The binder covers a mixed surface on its target, a DUF2922 domain-containing protein: the exposed edge of a β-strand, one face of a neighbouring helix, and the loops around them. Hydrophobic side chains lie between strand and helix, bordered by acidic and polar ones.

The target sequence: MKKLELKFLNEEEKVVTVSLDAPAEPADPVAINAAMDEIIAQDCFLSSGGGLVSKKQARIVERNVNDIQI

The starting design, an 83-residue minibinder: GKLSLKERLRRVYRALRDLFEYFSEKPPYIYMVIEHRKNKETGEDEIDIRPEPPENFDPNDPNRIEVDFPDFKVIFFFRKKSQ

Predicted starting complex, target first:
Amino acid sequence: MKKLELKFLNEEEKVVTVSLDAPAEPADPVAINAAMDEIIAQDCFLSSGGGLVSKKQARIVERNVNDIQI
Amino acid sequence: GKLSLKERLRRVYRALRDLFEYFSEKPPYIYMVIEHRKNKETGEDEIDIRPEPPENFDPNDPNRIEVDFPDFKVIFFFRKKSQ
């Protein structure tokens, strides 16, 4: 399962990660950048260090697990 | 002034909808679960956005916010996962 991670800095300059499941592929950098700007502008998400104020990174992450029976 | 919370969420939804591969439900209701938690290893805030109904759906949930569009509603559920 892939996730889109949108990393921001809050008012205390600490990282806040907003994760979206099942992201559209291929990644559209223009749409992602615009969504991150909107998240900052609308200030709907608070963190322990205040609102989200700047963009740091966007990436698609996938984790695979094979359980070994013991 | 600042727009109302519902109008701000409407704008956020419009920006987010194209980032998901597929919403799991068709109108009249689109669900957005927004869950805030702390990462145990780093201490960083993490906000998970899932385009699906909450596992413990309660139509009377006081943390639910409905945002109206002409042909459907987006229902946001804000959750906080404690420590």

The binder's second strand pairs with the target's through backbone hydrogen bonds at target T17 and S19, while its first helix lies against the target helix. All structures and binding outcomes here come from computation rather than measurement. Each mutant is built on the best design so far, the current lead, and its swaps are kept only if it improves on that lead.

I34E with H36L leaves the design about as good a binder in the prediction. Glutamate 34 rests against target F45 as isoleucine did, probably through its methylene groups, and leucine 36 settles onto target S47, which histidine only grazed. Neither swap is kept.

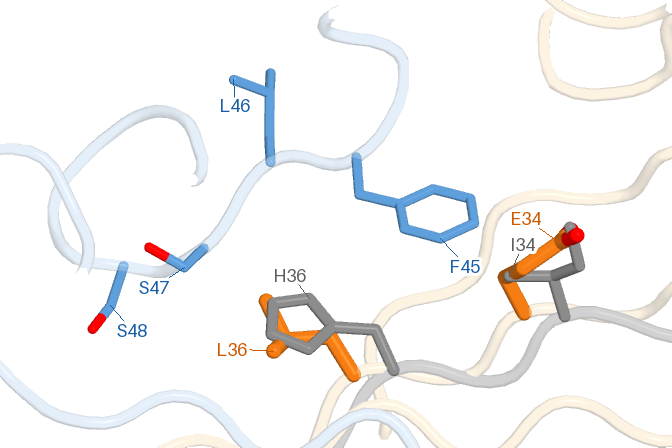
H36L and I34E beside target F45, L46, S47 and S48, with old side chains gray, new ones orange and target residues blue. These views use one predicted model apiece and draw its polar contacts as dashes; the text counts only contacts that most of the models share.

As far as predicted binding goes, L9I with I49R is severely detrimental. Position 9 still touches target C44. I49, however, lay against target V18, L20 and F45 and made a backbone hydrogen bond with target S19; arginine holds none of these contacts, and the binder shifts. A charge is probably hard to accommodate in so hydrophobic a patch.

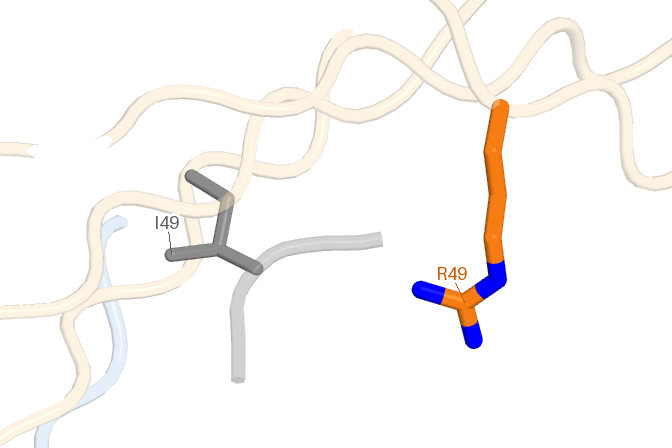
I49R, with the old binder overlaid on the new pose.

Carrying L16A and H36D, the binder forms a modelled interaction that roughly matches that of the current lead. L16 only brushed target L20 and I39, and alanine brushes target A35 instead; position 36 stays loosely beside target L46. With such light contacts, there seems little to lose.

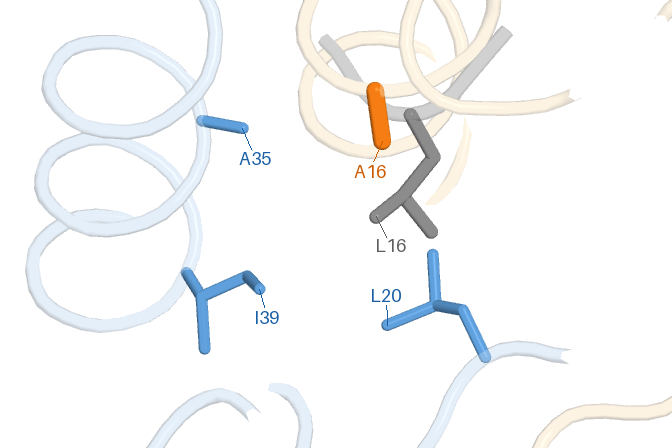
L16A with target L20, A35 and I39.

R8Y with L16E makes a much weaker predicted binder. Arginine donated hydrogen bonds to the backbone of target Q42 and D43, whereas tyrosine simply leans on target C44. Glutamate 16 meanwhile presses an acidic side chain against hydrophobic target L20. Either change could be costly.

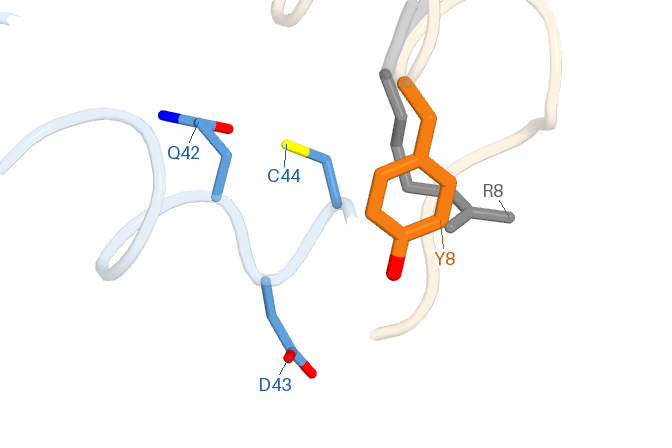
R8Y near target Q42, D43 and C44, with the old binder overlaid on the new pose.

For computed binding, I34L with E44V is essentially neutral. Leucine takes over the contact with target F45, and valine the one with target V15. Both offer nonpolar surface to a nonpolar partner, which may be all these positions need.

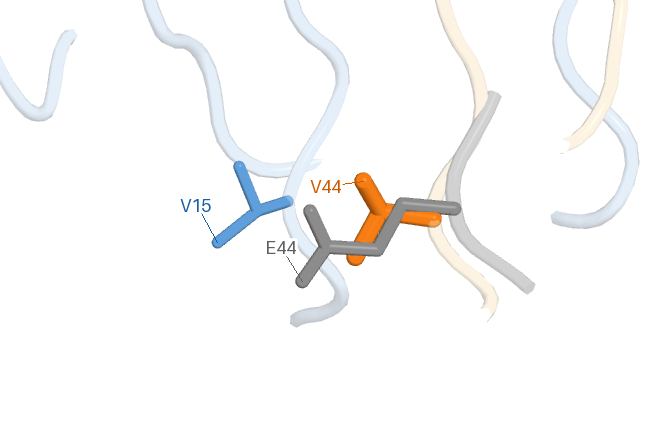
E44V beside target V15.

With E21G and K26P, the binder is expected to hold the target about as well as the current lead does. Position 21 bonds to target A22 through its backbone, which glycine can do too, and position 26 has no lasting contact before or after.

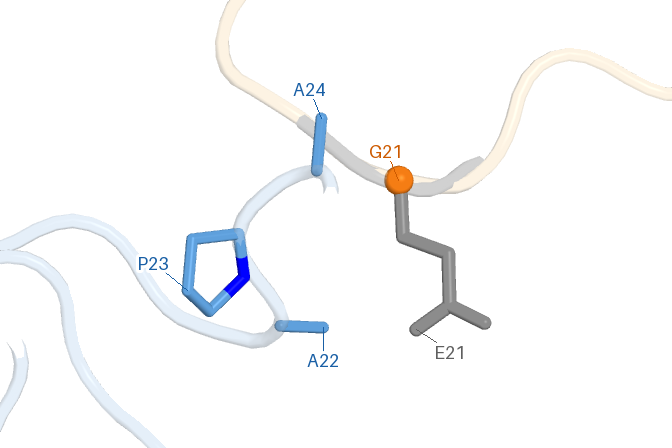
E21G with target A22, P23 and A24.

R8H with D45V leaves the design a weaker binder by prediction. Histidine hydrogen-bonds to target Q42 but lacks arginine's bonds to the target backbone. Valine preserves strand pairing with target T17, yet its side chain cannot replace aspartate's hydrogen bonds to target S48, and binder K38 lets go of that serine too. These polar losses plausibly add up.

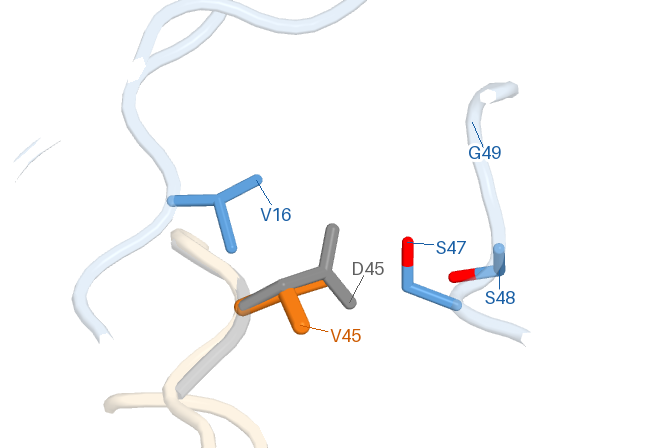
D45V with target V16, S47, S48 and G49.

In terms of predicted affinity, A15K with F57V is beneficial. Alanine touched target A35 and E38; the longer lysine keeps both, reaches target A34 and forms a salt bridge with target E38. Position 57 has no stable target contact either way, and binder E52 no longer crowds the like-charged target D21. The salt bridge is an attractive explanation, although neither swap is tested alone. This mutant becomes the current lead.

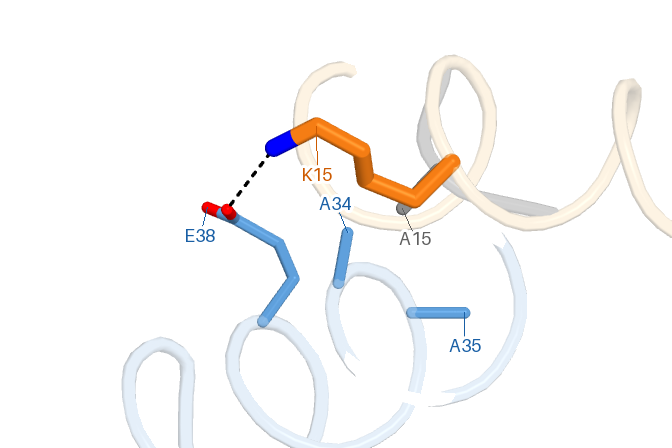
A15K against target A34, A35 and E38.

Carrying K15R and K38H, the binder forms a predicted interaction on a par with that of the new lead. Arginine reproduces lysine's packing and its salt bridge to target E38, and histidine maintains the hydrogen bond to target S48. Similar interactions give a similar result, and the lead retains both lysines.

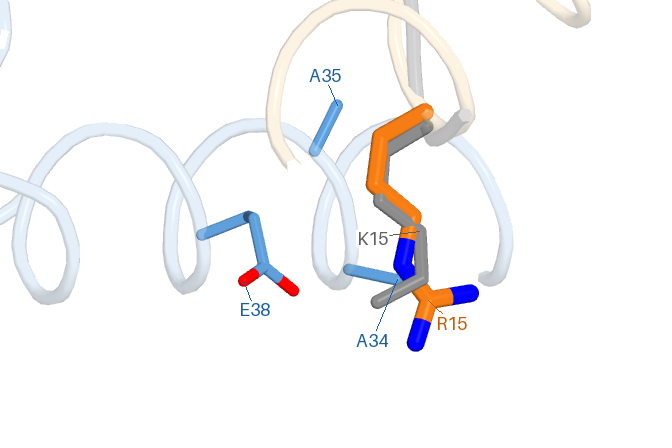
K15R against target A34, A35 and E38.

R8Y with I47Y yields a weaker binder in the model. Tyrosine 47 keeps isoleucine's strand pairing and its contacts with target V16, V18 and F45, even adding a hydrogen bond to the backbone of target L46. But R8's hydrogen bonds disappear, as do the salt bridges of binder K2 and K15, apparently outweighing the gains.

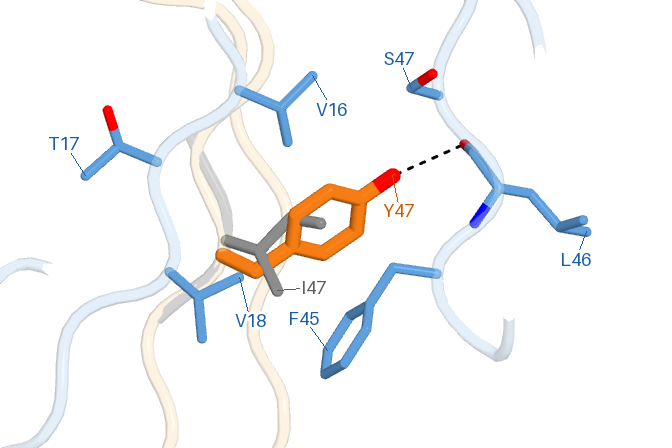
I47Y among target V16, V18, F45 and L46.

As far as modelled binding goes, F20D with E44D is highly detrimental. Phenylalanine covered target L20, while aspartate leaves it and hovers near acidic target D21, likely trading hydrophobic contact for repulsion. The shorter side chain at position 44 scarcely reaches target V15.

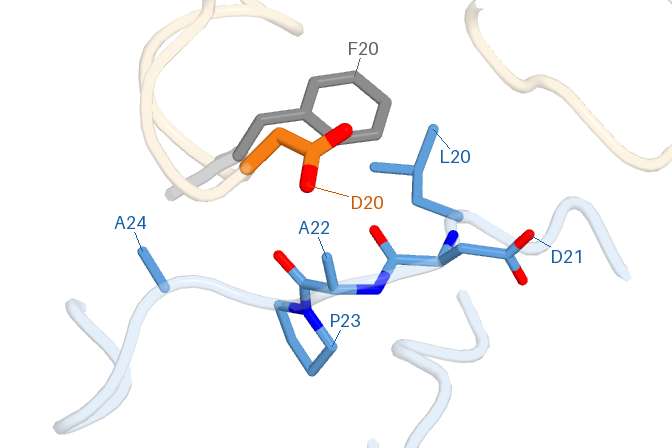
F20D with target L20, D21, A22 and A24.

With R8L and F20H, the computed interaction is far weaker than that of the current lead. Leucine touches target Q42, but its side chain has no hydrogen bonds to offer. Histidine still meets target L20 and bonds to the backbone of target D21, though its more polar ring may be a poor substitute for phenylalanine.

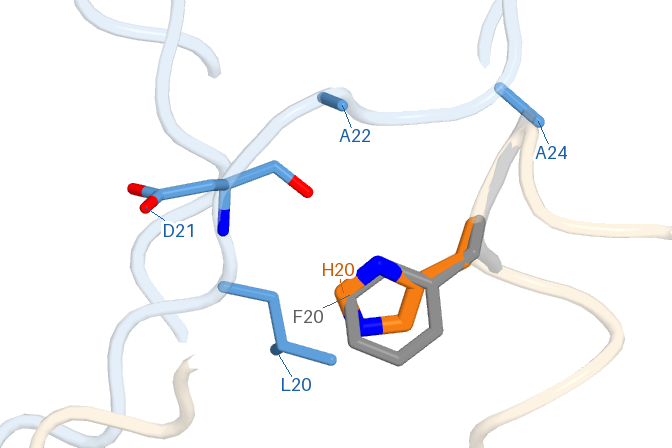
F20H with target L20, D21, A22 and A24.

E21A with D48N leaves the design a stronger predicted binder. Alanine retains the backbone bond to target A22. Where D48 hardly met target S19, asparagine hydrogen-bonds to that serine, to its backbone and to target D21. An amide can donate hydrogen bonds that a carboxylate cannot, and both swaps remove negative charge near target D21. The earlier mutant containing E21G brought no gain, which hints at position 48 without proving it. Both swaps join the current lead.

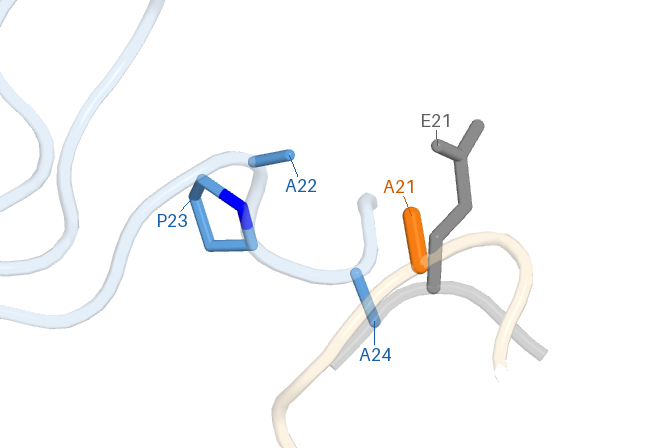
E21A with target A22, P23 and A24.

For expected binding, D45W with I49H is very damaging. Tryptophan gives up the hydrogen bonds to target S48 and, as the binder shifts, lands on target V18 and F45, where I49 used to sit. Histidine 49 finds no steady partner. The strand appears to slip out of register.

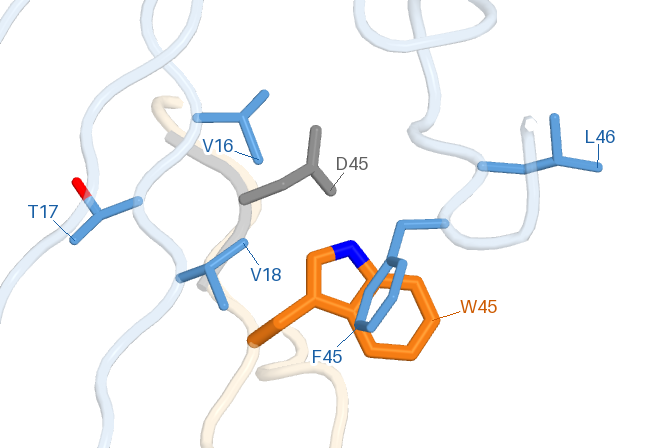
D45W near target V16, T17, V18 and F45, with the old binder overlaid on the new pose.

Carrying H36R and K38H, the binder is predicted to engage the target about as strongly as the current lead. Arginine turns a glancing contact with target L46 into packing and a bond to its backbone, while histidine 38 loses the hydrogen bond to target S48. Gain and loss may cancel, or both may matter little.

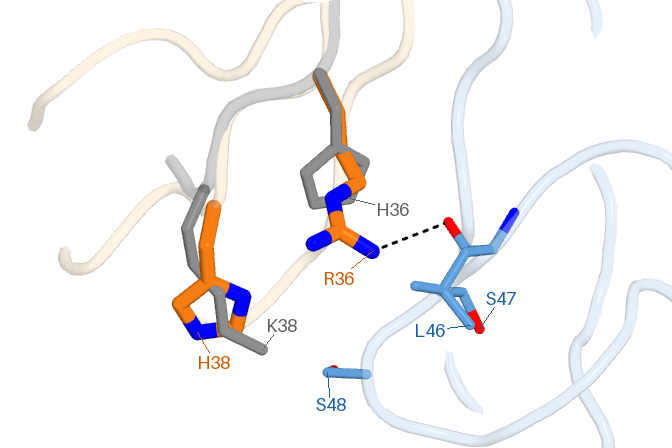
H36R and K38H beside target L46, S47 and S48.

K2Q with F20E produces a much weaker binder in the calculation. Glutamine loses the salt bridge to target D43, and glutamate merely skims target L20 and the adjoining loop. Again an acid seems ill suited to phenylalanine's place, though the missing salt bridge may share the blame.

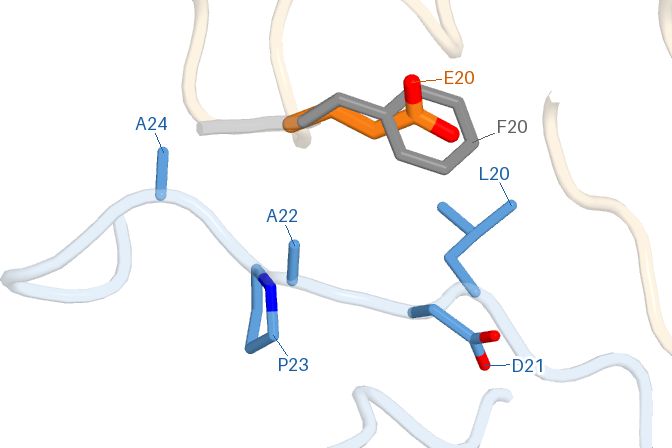
F20E with target L20, D21, A22, P23 and A24.

As far as predicted binding goes, V12N with I49W is strongly detrimental. Valine lay against target E38, I39 and Q42; asparagine keeps only the last. Tryptophan maintains strand pairing and contact with target L20 and F45 but loses target V18. Polarity at one position or bulk at the other could spoil the fit.

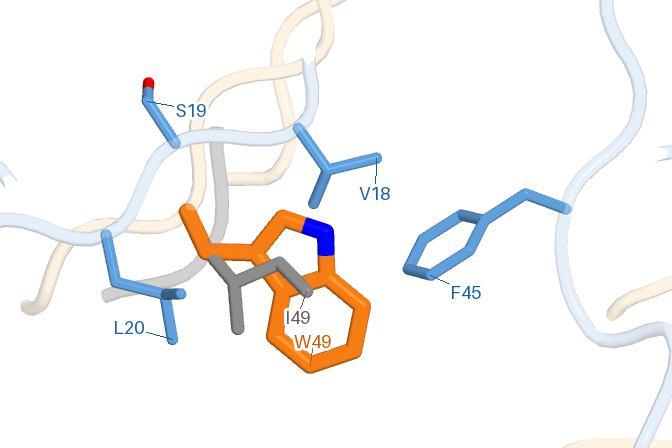
I49W with target V18, S19, L20 and F45.

The best design overall carries A15K, E21A, D48N and F57V, and is predicted to bind far better than the starting design, with a confidently modelled interface.

Its sequence: GKLSLKERLRRVYRKLRDLFAYFSEKPPYIYMVIEHRKNKETGEDEINIRPEPPENVDPNDPNRIEVDFPDFKVIFFFRKKSQ

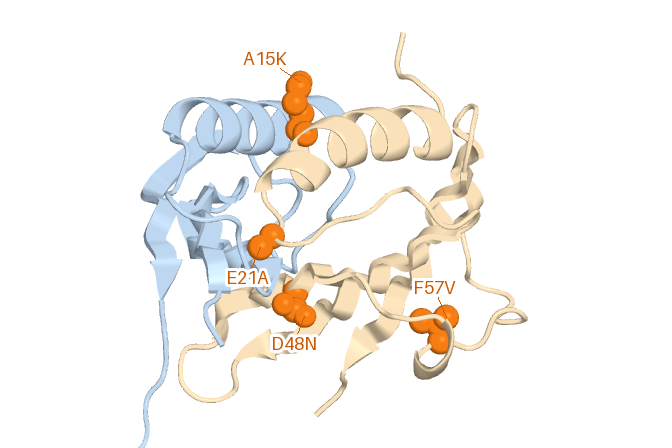
The final complex, with the target pale blue, the binder pale orange and side chains that differ from the start as orange spheres.

The predictions favor a binder that pairs with the target's strand edge and covers target V18, L20 and F45 with well-fitting hydrophobic side chains: isoleucine at binder positions 47 and 49, leucine at 19 and phenylalanine at 20. Swaps came in pairs, so individual roles are inferred, but every mutant replacing I49 or F20 fares far worse. Avoid charge, polarity or extra bulk at 49, and acidic or polar residues at 20.

Around that core, the predictions favor specific polar partners: arginine at binder position 8 for the backbone of target Q42 and D43, lysine or arginine at 15 for target E38, aspartate at 45 for target S48, and asparagine at 48 for target S19 and D21. Every mutant lacking R8 or D45 loses predicted affinity, and keeping binder K2 and V12 and avoiding an acid at 16 also look prudent. Binder positions 21, 34, 36 and 38 are more forgiving.